The target is a restriction endonuclease from the Terrabacteria group, possibly one domain of it: MLNLHPQNAYQFYRAFILQSSQKKAKIYKTYGFTMQGSVSSKDWEVFAAILLNDRANSMGGADLMHYEVKSAVIGGNFEYQYHRHQGLTKLANDQAVDHIFVARNEAYTQIEVWLVPRVKLQTTFDRWLPELQKNYQTADRQRFRRSVTYSFVKTQGILLLNITAGKLAYAPTSIAPMD

The starting binder is an antibody Fv, heavy chain then light chain, with residues numbered sequentially along each chain: VH: DVQLQESGPSLVKPSQTLSLTCSVTGDSITNRYWSWIRKFPGNRLEYMGYVDTDGDTFYNPSLKSRISITRDTSKNQYYLDLNSVTTEDTATYYCANLDLDYWGQGTLVTVSA VL: DIVLTQSPATLSVTPGNSVSLSCRASQSIRYVLHWYQQKSHESPRLLIKYANLLQSGIPSRFSGSGSGTDFTLSINSVETEDFGMYFCQQSIRKNRTFGGGTKLEIK

Modelled complex:
């Protein structure tokens, strides 16, 4: 059984994601900015860590001790970047953990949190590995970017949490064992 | 085309600070992560730490209270300071990039009274 | 820390013969294992990156294999210039660690 802490995660979301975004929205609109990108990747990492009772990974590698965390707009793509020099190491670490995907709307009032077990991503990473190895061997190797689609995440993932209109809509405290 | 050269004293007394300089040519020091490694008598290699492109550092936990890695971007140099040395710190010290494919020639530092 | 154990400690070989050097990790490092050669009075020289990626300028008689915890450096038809120390090194963690080395010497 995977144990979840949705109420604790919701308190962080309400205080530091929802309320923060609502406070910013009027000022952003006044000066012609959208809300896109106003919540940092670290906030999503902390949100996921609270939900899963995990911790930041002090040893290098994945974002958390047991998970990689990605976020995107609902219906969008979740991006993986493999930088010059460390990309093959990052890909090795991504293959060793399960992945958490946070999909949200522009206003941060709708949140979906998905778990995709690493075995479901193995074919994807197997395809990326030779492409990344080739990128290291050729010129123009600044960055290597790949993505996982929202459709793939919905098809292969397990929903852990759903927030609708800023309120918990699906918030189990445990999920059946992963295969 | 990247070249690294260690410089500093070859003899340091116990309890003093070991201070080494690595001079880098062929690239800007701000473009890469830069490392210090040492090789003890008996051929044991130890990774000591690095400084990243933003100037932030990682240190080997066994050295964390004694080690400092800094850089001077205007001189294209980075530095090792190792405090409170003992005879067990006698080693050949190397500077290198993070991927450890560019190495300096190494400098032997003896810690002796 | 991830411990890398190299064996044998010393390997005596007649030039022209082939050898294999072993590196074992205390936990899985997947493919993030690198091989170095160090001759007397020289700095370490990177031979193989990420278990099996032969570096530019390294003779094709060198090859690497393995994943997870067990890795091998192979030298096909050893030449006199190949004698020296060989080290494995992992970088899957920030704290990189080296194996204890294998000395390749003339029989």
């Amino acid at each position: 059984m995977l144990n979840l802490h949705p109420q604790n995660a919701y308190q962080f979301y309400r205080a530091f994601i929802l309320q923060s975004s609502q406070k910013k929205a009027k000022i952003y609109k006044t000066y012609g900015f959208t809300m896109q990108g106003s919540v940092s990747s670290k906030d999503w990492e902390v949100f996921a860590a609270i939900l899963l009772n995990d911790r930041a990974n002090s040893m290098g590698g994945a974002d958390l001790m047991h998970y990689e965390v990605k976020s995107a707009v609902i219906g969008g793509n979740f991006e993986y970047q493999y930088h010059r020099h460390q990309g093959l190491t990052k890909l090795a670490n991504d293959q060793a953990v399960d992945h958490i995907f946070v999909a949200r709307n522009e206003a941060y009032t709708q949140i979906e949190v998905w778990l995709v077990p690493r075995v479901k991503l193995q074919t994807t990473f197997d395809r990326w590995l030779p492409e990344l190895q080739k990128n290291y061997q050729t010129a123009d190797r600044q960055r290597f970017r790949r993505s996982v689609t929202y459709s793939f995440v919905k098809t292969q993932g397990i929903l852990l949490l759903n927030i609708t209109a800023g309120k918990l809509a699906y918030a189990p405290t445990s999920i059946a064992p992963m295969d | 085309d990247v070249q690294l050269q260690e410089s500093g004293p070859s003899l340091v007394k116990p309890s003093q600070t070991l201070s080494l300089t690595c001079s880098v040519t062929g690239d800007s020091i701000t473009n890469r992560y830069w490392s210090w490694i040492r090789k003890f008598p008996g051929n044991r290699l130890e990774y000591m730490g690095y400084v990243d492109t933003d100037g932030d550092t990682f240190y080997n936990p066994s050295l964390k209270s004694r080690i400092s890695i800094t850089r001077d971007t205007s001189k294209n140099q980075y530095y090792l300071d190792l405090n409170s040395v003992t005879t067990e710190d006698t080693a050949t010290y190397y500077c290198a990039n993070l991927d450890l494919d560019y190495w300096g020639q190494g400098t032997l530092v003896t810690v002796s009274a | 820390d991830i411990v890398l154990t190299q064996s044998p400690a010393t390997l005596s070989v007649t030039p022209g013969n082939s050898v294999s050097l072993s590196c074992r990790a205390s936990q899985s490092i997947r493919y993030v294992l690198h091989w170095y050669q160090q001759k007397s009075h020289e700095s370490p020289r990177l031979l193989i990156k990420y278990a099996n990626l032969l570096q530019s300028g390294i003779p094709s008689r060198f090859s690497g294999s393995g994943s997870g915890t067990d890795f091998t450096l192979s030298i096909n038809s050893v030449e006199t210039e190949d004698f020296g120390m060989y080290f494995c090194q992992q970088s899957i963690r920030k704290n990189r660690t080296f194996g204890g080395g294998t000395k390749l010497e003339i029989k």

Nothing here has been tested at the bench; the structures and the effect of every substitution are computed predictions.

Binding affinity following light-chain R30Q and Y31D, both in CDR-L1, turns out much lower in the prediction. In the reference, light-chain Arg30 lies against target Ala92 and Gln95 and hydrogen-bonds to Gln95. Its neighbour, light-chain Tyr31, rests on target Leu88, Ala92 and Leu129, and its side chain hydrogen-bonds to the backbone of Leu88 and Ala92. With both changed, the model no longer settles on a reliable placement. A likely reason is that Asp31 puts a small charged group where an aromatic ring had covered nonpolar residues, though Gln30 may contribute. Neither substitution is kept.

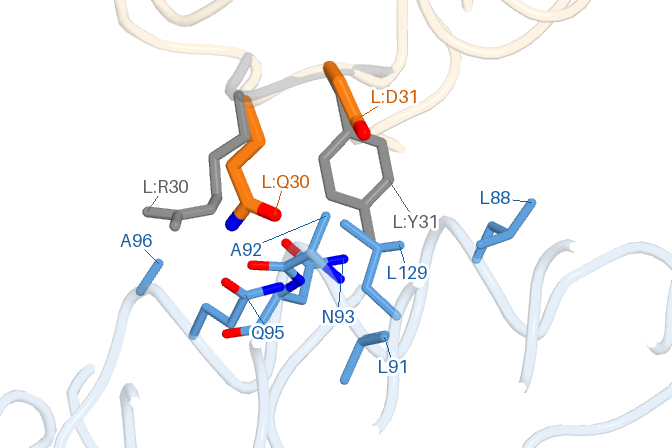
Close-up of light-chain Y31D and R30Q laid onto the earlier design's pose, with the old side chains in gray, the new ones in orange, and target residues Leu88, Leu91, Ala92, Asn93, Gln95, Ala96 and Leu129 in blue. Throughout, dashed lines are the polar contacts of just the one model drawn; the text follows the consensus of the predictions, so the two can differ.

The variant with heavy-chain L98V (CDR-H3) and light-chain R93K (CDR-L3) is set against the reference, and its predicted binding to the target is found to be indistinguishable. Heavy-chain Leu98 sits against target Gln86, while the shorter Val98 only grazes it. Light-chain Arg93 lies on target Met59, and Lys93 likewise keeps just a slight touch. Light-chain Lys94 picks up a hydrogen bond to the backbone of target Ser58, which may offset these small losses. The reference stays as it was.

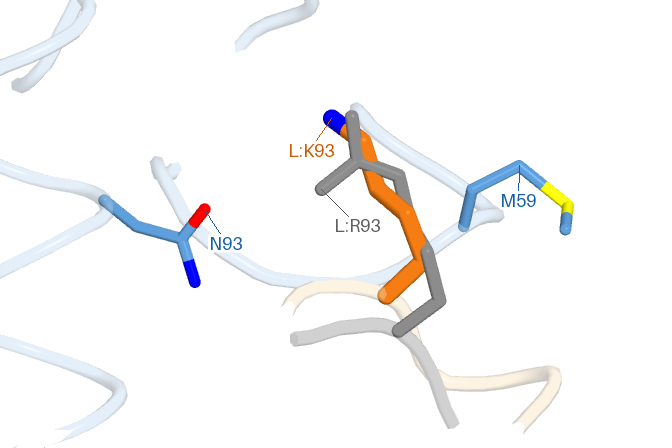
Close-up of light-chain R93K, with target residues Met59 and Asn93.

The interface with the target after heavy-chain L98A (CDR-H3) and light-chain N52I (CDR-L2) is, by prediction, plausibly about as stable as before. Heavy-chain Ala98 is too short to hold the contact that Leu98 makes with target Gln86. Light-chain Asn52 has no lasting contact in the reference, and Ile52 gains only a glancing one with target Gln133. Since the Leu98 contact disappears at no clear cost, it probably contributes little. Neither substitution is carried forward.

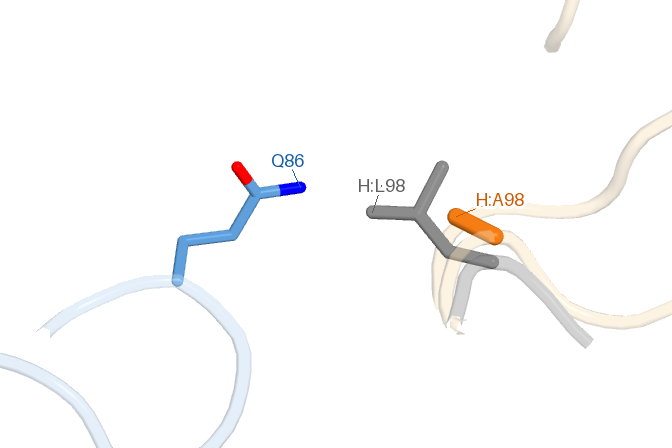
Close-up of heavy-chain L98A, with target residue Gln86.

The way I see it, light-chain Y50F (CDR-L2) together with light-chain I92V (CDR-L3) is a large loss for predicted binding. Light-chain Tyr50 packs against target Leu88 and Thr89 and hydrogen-bonds to Thr89; light-chain Ile92 has only light contact with Thr89 and Asn93. In the variant, neither new residue has a dependable position. Phe50 retains the aromatic ring but lacks the hydroxyl, so the lost hydrogen bond to Thr89 is a reasonable suspect, although I92V cannot be excluded. The reference is unchanged.

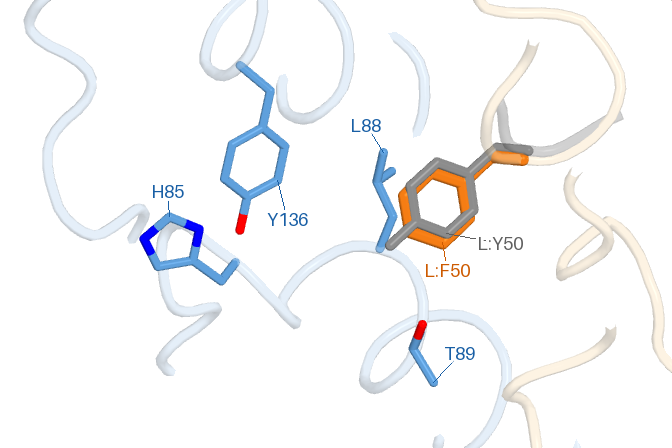
Close-up of light-chain Y50F, with target residues His85, Leu88, Thr89 and Tyr136.

The heavy-chain Y33W (CDR-H1) and light-chain Y31D (CDR-L1) substitutions together strongly reduce predicted affinity for the target. Heavy-chain Tyr33 has no steady contact with the target to lose. Light-chain Tyr31, by contrast, still covers target Leu88, Ala92 and Leu129 and bonds to the backbone of Leu88 and Ala92. Once again the binding pose becomes unreliable. Y31D is now common to two large predicted losses with different partners, which makes an aspartate here the likelier culprit without proving it. Both substitutions are dropped.

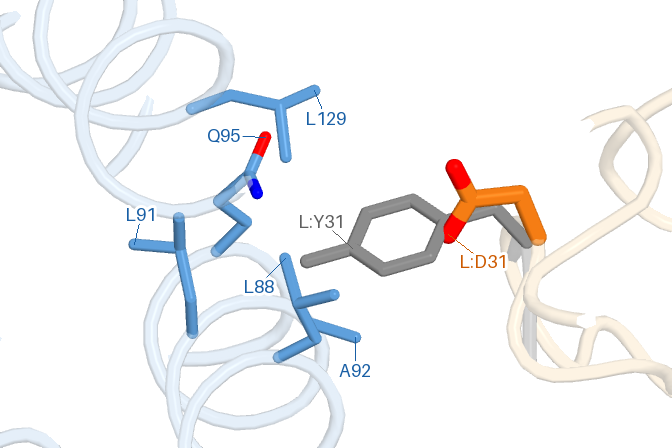
Close-up of light-chain Y31D laid onto the earlier design's pose, with target residues Leu88, Leu91, Ala92, Gln95 and Leu129.

Consider heavy-chain D99S (CDR-H3) with light-chain Y50M (CDR-L2). Relative to the reference, the predicted affinity of this binder for the target is sharply lowered. Heavy-chain Asp99 packs against target His85 and hydrogen-bonds to it, and light-chain Tyr50 holds Leu88 and Thr89. Neither replacement is placed with confidence. Met50 is nonpolar and cannot replace the tyrosine's hydrogen bond to Thr89, while Ser99 gives up a negative charge beside His85; either could be responsible. The reference keeps Asp99 and Tyr50.

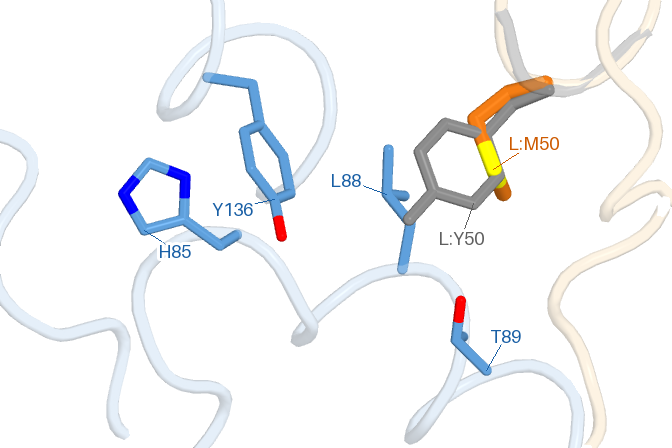
Close-up of light-chain Y50M laid onto the earlier design's pose, with target residues His85, Leu88, Thr89 and Tyr136.

Binding affinity following light-chain Y50V (CDR-L2) and S91I (CDR-L3) turns out far lower, again as a prediction. Light-chain Tyr50 has the same role as before, on target Leu88 and Thr89, and light-chain Ser91 just brushes Thr89. The model loses a trustworthy pose for both new residues. Val50 offers neither an aromatic ring nor a hydrogen-bonding group, which plausibly leaves Thr89 poorly served, but the share due to S91I is unknown. Neither substitution enters the reference.

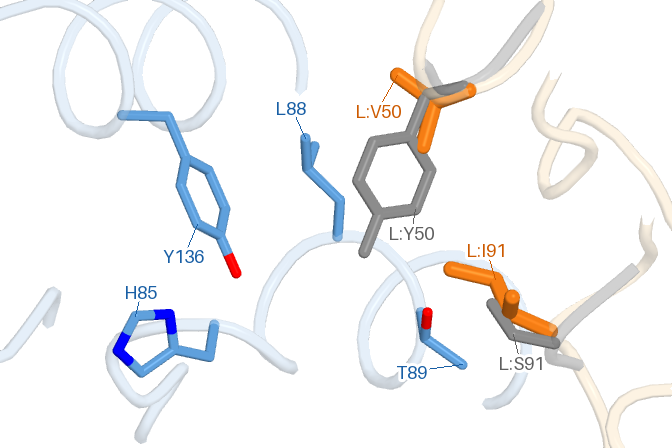
Close-up of light-chain Y50V and S91I laid onto the earlier design's pose, with target residues His85, Leu88, Thr89 and Tyr136.

The variant with heavy-chain D54S (CDR-H2) and light-chain I92F (CDR-L3) is set against the reference, and its predicted binding to the target is found to be superior. Heavy-chain residue 54 has no steady contact with the target as either aspartate or serine. Light-chain Ile92 only skims target Thr89 and Asn93, whereas Phe92 lies firmly on Ala92 and Asn93, and its backbone hydrogen-bonds to Asn93. The larger aromatic side chain probably accounts for much of the gain, though D54S is not tested separately. Both substitutions are carried forward, so Ser54 and Phe92 now belong to the reference.

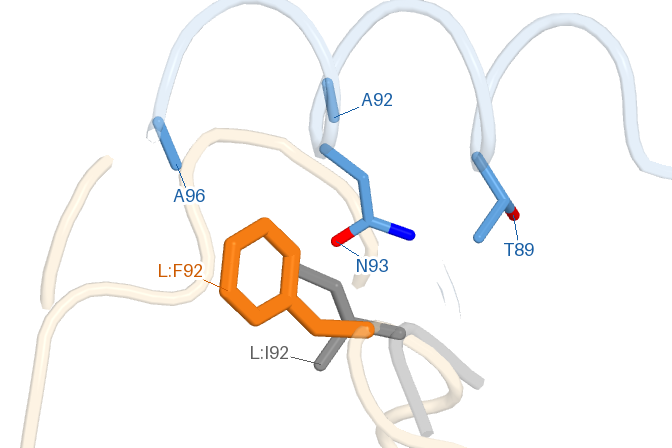
Close-up of light-chain I92F, with target residues Thr89, Ala92, Asn93 and Ala96.

The interface with the target after heavy-chain D99E and light-chain R93D, in CDR-H3 and CDR-L3, is predicted to be plausibly more stable. In the new reference, heavy-chain Asp99 hydrogen-bonds to target His85 and Gln86; Glu99 keeps the bond to Gln86 and packs against His85. Light-chain Arg93 had rested on target Met59, while Asp93 touches Met59 and Gly60 only lightly. Meanwhile heavy-chain Phe58 and light-chain Asn95 both come to rest on Met59. That fuller cover of a nonpolar side chain may explain the improvement, but the two substitutions cannot be separated. Both join the reference.

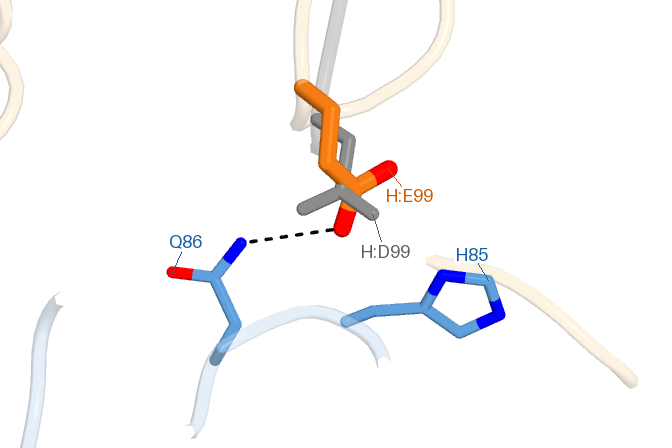
Close-up of heavy-chain D99E, with target residues His85 and Gln86.

The way I see it, light-chain S91Y with light-chain D93E, both in CDR-L3, is a loss for predicted binding. Tyr91 does gain contact, lying on target Thr89 where Ser91 merely brushed it. Glu93 keeps the negative charge of Asp93 but touches only Met59, no longer Gly60. Elsewhere, heavy-chain Glu99 loses its hydrogen bond to target Gln86. The larger side chains may disturb the fit enough to cost that bond, which would outweigh the extra contact at Thr89. The reference retains Ser91 and Asp93.

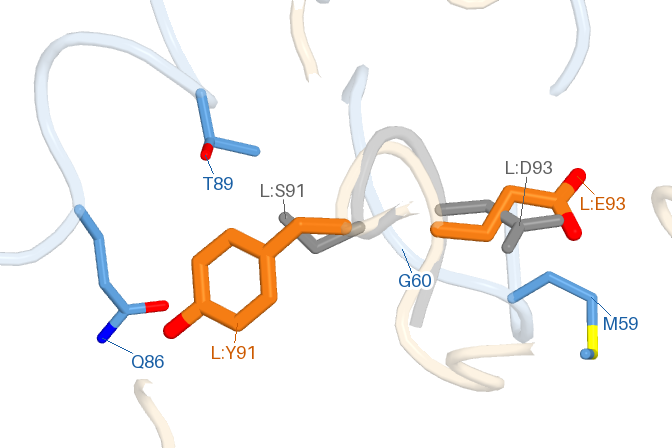
Close-up of light-chain S91Y and D93E, with target residues Met59, Gly60, Gln86 and Thr89.

The heavy-chain E99K (CDR-H3) and light-chain Y31M (CDR-L1) substitutions together greatly reduce predicted affinity for the target. Heavy-chain Glu99 packs against target His85 and hydrogen-bonds to Gln86, and light-chain Tyr31 still spans Leu88, Ala92 and Leu129 with its two backbone bonds. The pose is no longer dependable after the change. Met31 is nonpolar, like much of the surface it faces, yet it cannot make tyrosine's hydrogen bonds; Lys99 reverses the charge in CDR-H3. Either change could do the damage, and both are left out.

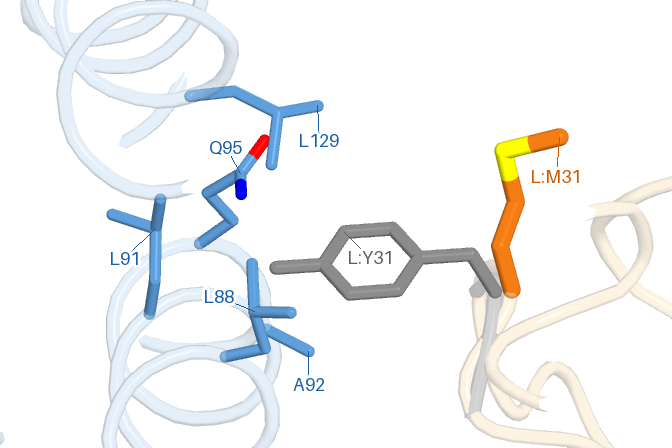
Close-up of light-chain Y31M laid onto the earlier design's pose, with target residues Leu88, Leu91, Ala92, Gln95 and Leu129.

Consider heavy-chain Y33D (CDR-H1) with light-chain R30I (CDR-L1). Relative to the reference, the predicted affinity of this binder for the target is raised. Heavy-chain residue 33 has no steady contact before or after. Light-chain Ile30 gives up the hydrogen bond and packing that Arg30 had with target Gln95, but stays against Ala92. Heavy-chain Glu99 also loses its packing on His85. Counting contacts would not predict a gain; a nonpolar side chain may simply suit Ala92 better than a charged one. Asp33 and Ile30 are carried forward together.

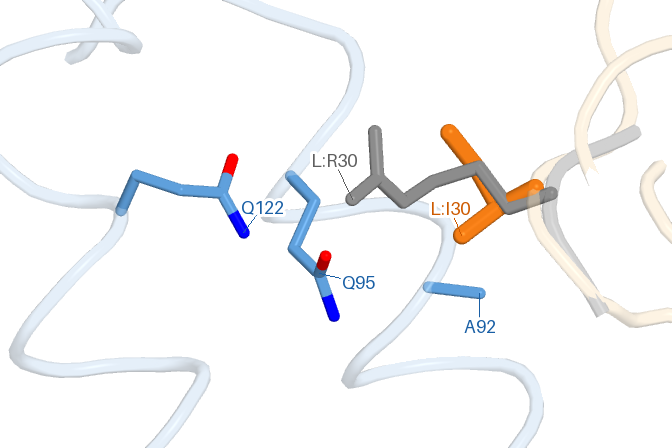
Close-up of light-chain R30I, with target residues Ala92, Gln95 and Gln122.

Binding affinity following heavy-chain E99H (CDR-H3) and light-chain N95F (CDR-L3) turns out lower in the prediction. Heavy-chain Glu99 hydrogen-bonds to target Gln86; His99 turns to His85 instead, packing on it and bonding to its backbone. Light-chain Phe95 stays on target Met59, as Asn95 did, but heavy-chain Phe58 loses its place there. The larger Phe95 may be crowding Phe58 out, and the contacts gained at His85 do not appear to compensate. The reference is unaltered.

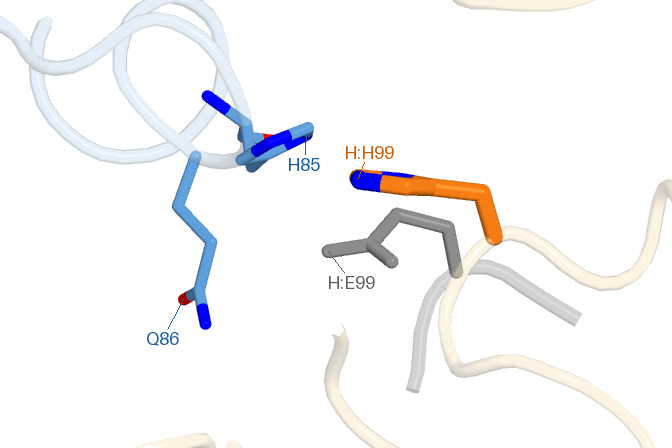
Close-up of heavy-chain E99H, with target residues His85 and Gln86.

The variant with heavy-chain F58W (CDR-H2) and light-chain K94W (CDR-L3) is set against the reference, and its predicted binding to the target is found to be far inferior. Heavy-chain Phe58 packs on target Met59. Light-chain Lys94 pairs with Met59 backbone to backbone and also lies against Met59 and Gly60. With tryptophan at both positions, the model finds no pose it can trust. Two bulky rings are probably too much for this small loop surface, though which one matters more is unresolved. Phe58 and Lys94 remain.

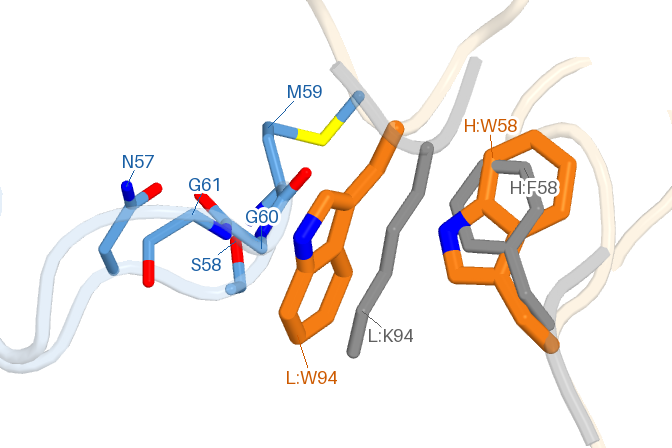
Close-up of light-chain K94W and heavy-chain F58W laid onto the earlier design's pose, with target residues Asn57, Ser58, Met59, Gly60 and Gly61.

The best design is therefore the reference carrying heavy-chain Y33D, D54S and D99E and light-chain R30I, I92F and R93D. Its predicted binding is far better than that of the starting antibody, and its modelled interface is confident: VH: DVQLQESGPSLVKPSQTLSLTCSVTGDSITNRDWSWIRKFPGNRLEYMGYVDTSGDTFYNPSLKSRISITRDTSKNQYYLDLNSVTTEDTATYYCANLELDYWGQGTLVTVSA VL: DIVLTQSPATLSVTPGNSVSLSCRASQSIIYVLHWYQQKSHESPRLLIKYANLLQSGIPSRFSGSGSGTDFTLSINSVETEDFGMYFCQQSFDKNRTFGGGTKLEIK

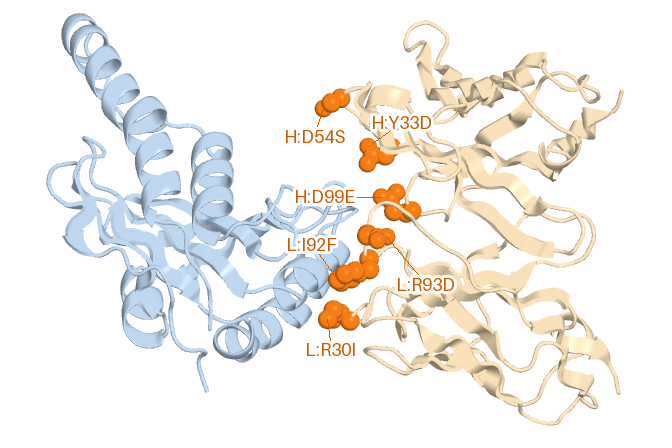
The whole final complex, with the target in pale blue, the binder in pale orange, and the side chains that differ from the start shown as orange spheres.

What the predictions favor is a light chain laid along the target helix that includes Leu88, Thr89, Ala92 and Asn93, with both chains closing over the loop at Met59. Light-chain positions 31 and 50 are best left as tyrosine, each combining an aromatic ring with a hydrogen bond. Aspartate and methionine at 31, and phenylalanine, methionine and valine at 50, all accompany large predicted losses, though always beside a second substitution. Light-chain position 92 favors a large aromatic side chain over Ala92 and Asn93, and position 30 appears to accept a nonpolar residue against Ala92.

Around Met59, the predictions favor heavy-chain Phe58 with light-chain Lys94 and Asn95, and caution against adding bulk there. Light-chain position 93 is subtler: lysine is neutral, aspartate comes with a gain and glutamate with a loss, each in company, so charge alone does not settle it. Heavy-chain position 99 favors an acidic side chain that reaches Gln86, with glutamate the best seen; serine, lysine and histidine all coincide with losses. Heavy-chain position 98 tolerates trimming, and the contacts do not show whether Asp33 or Ser54 helps at all.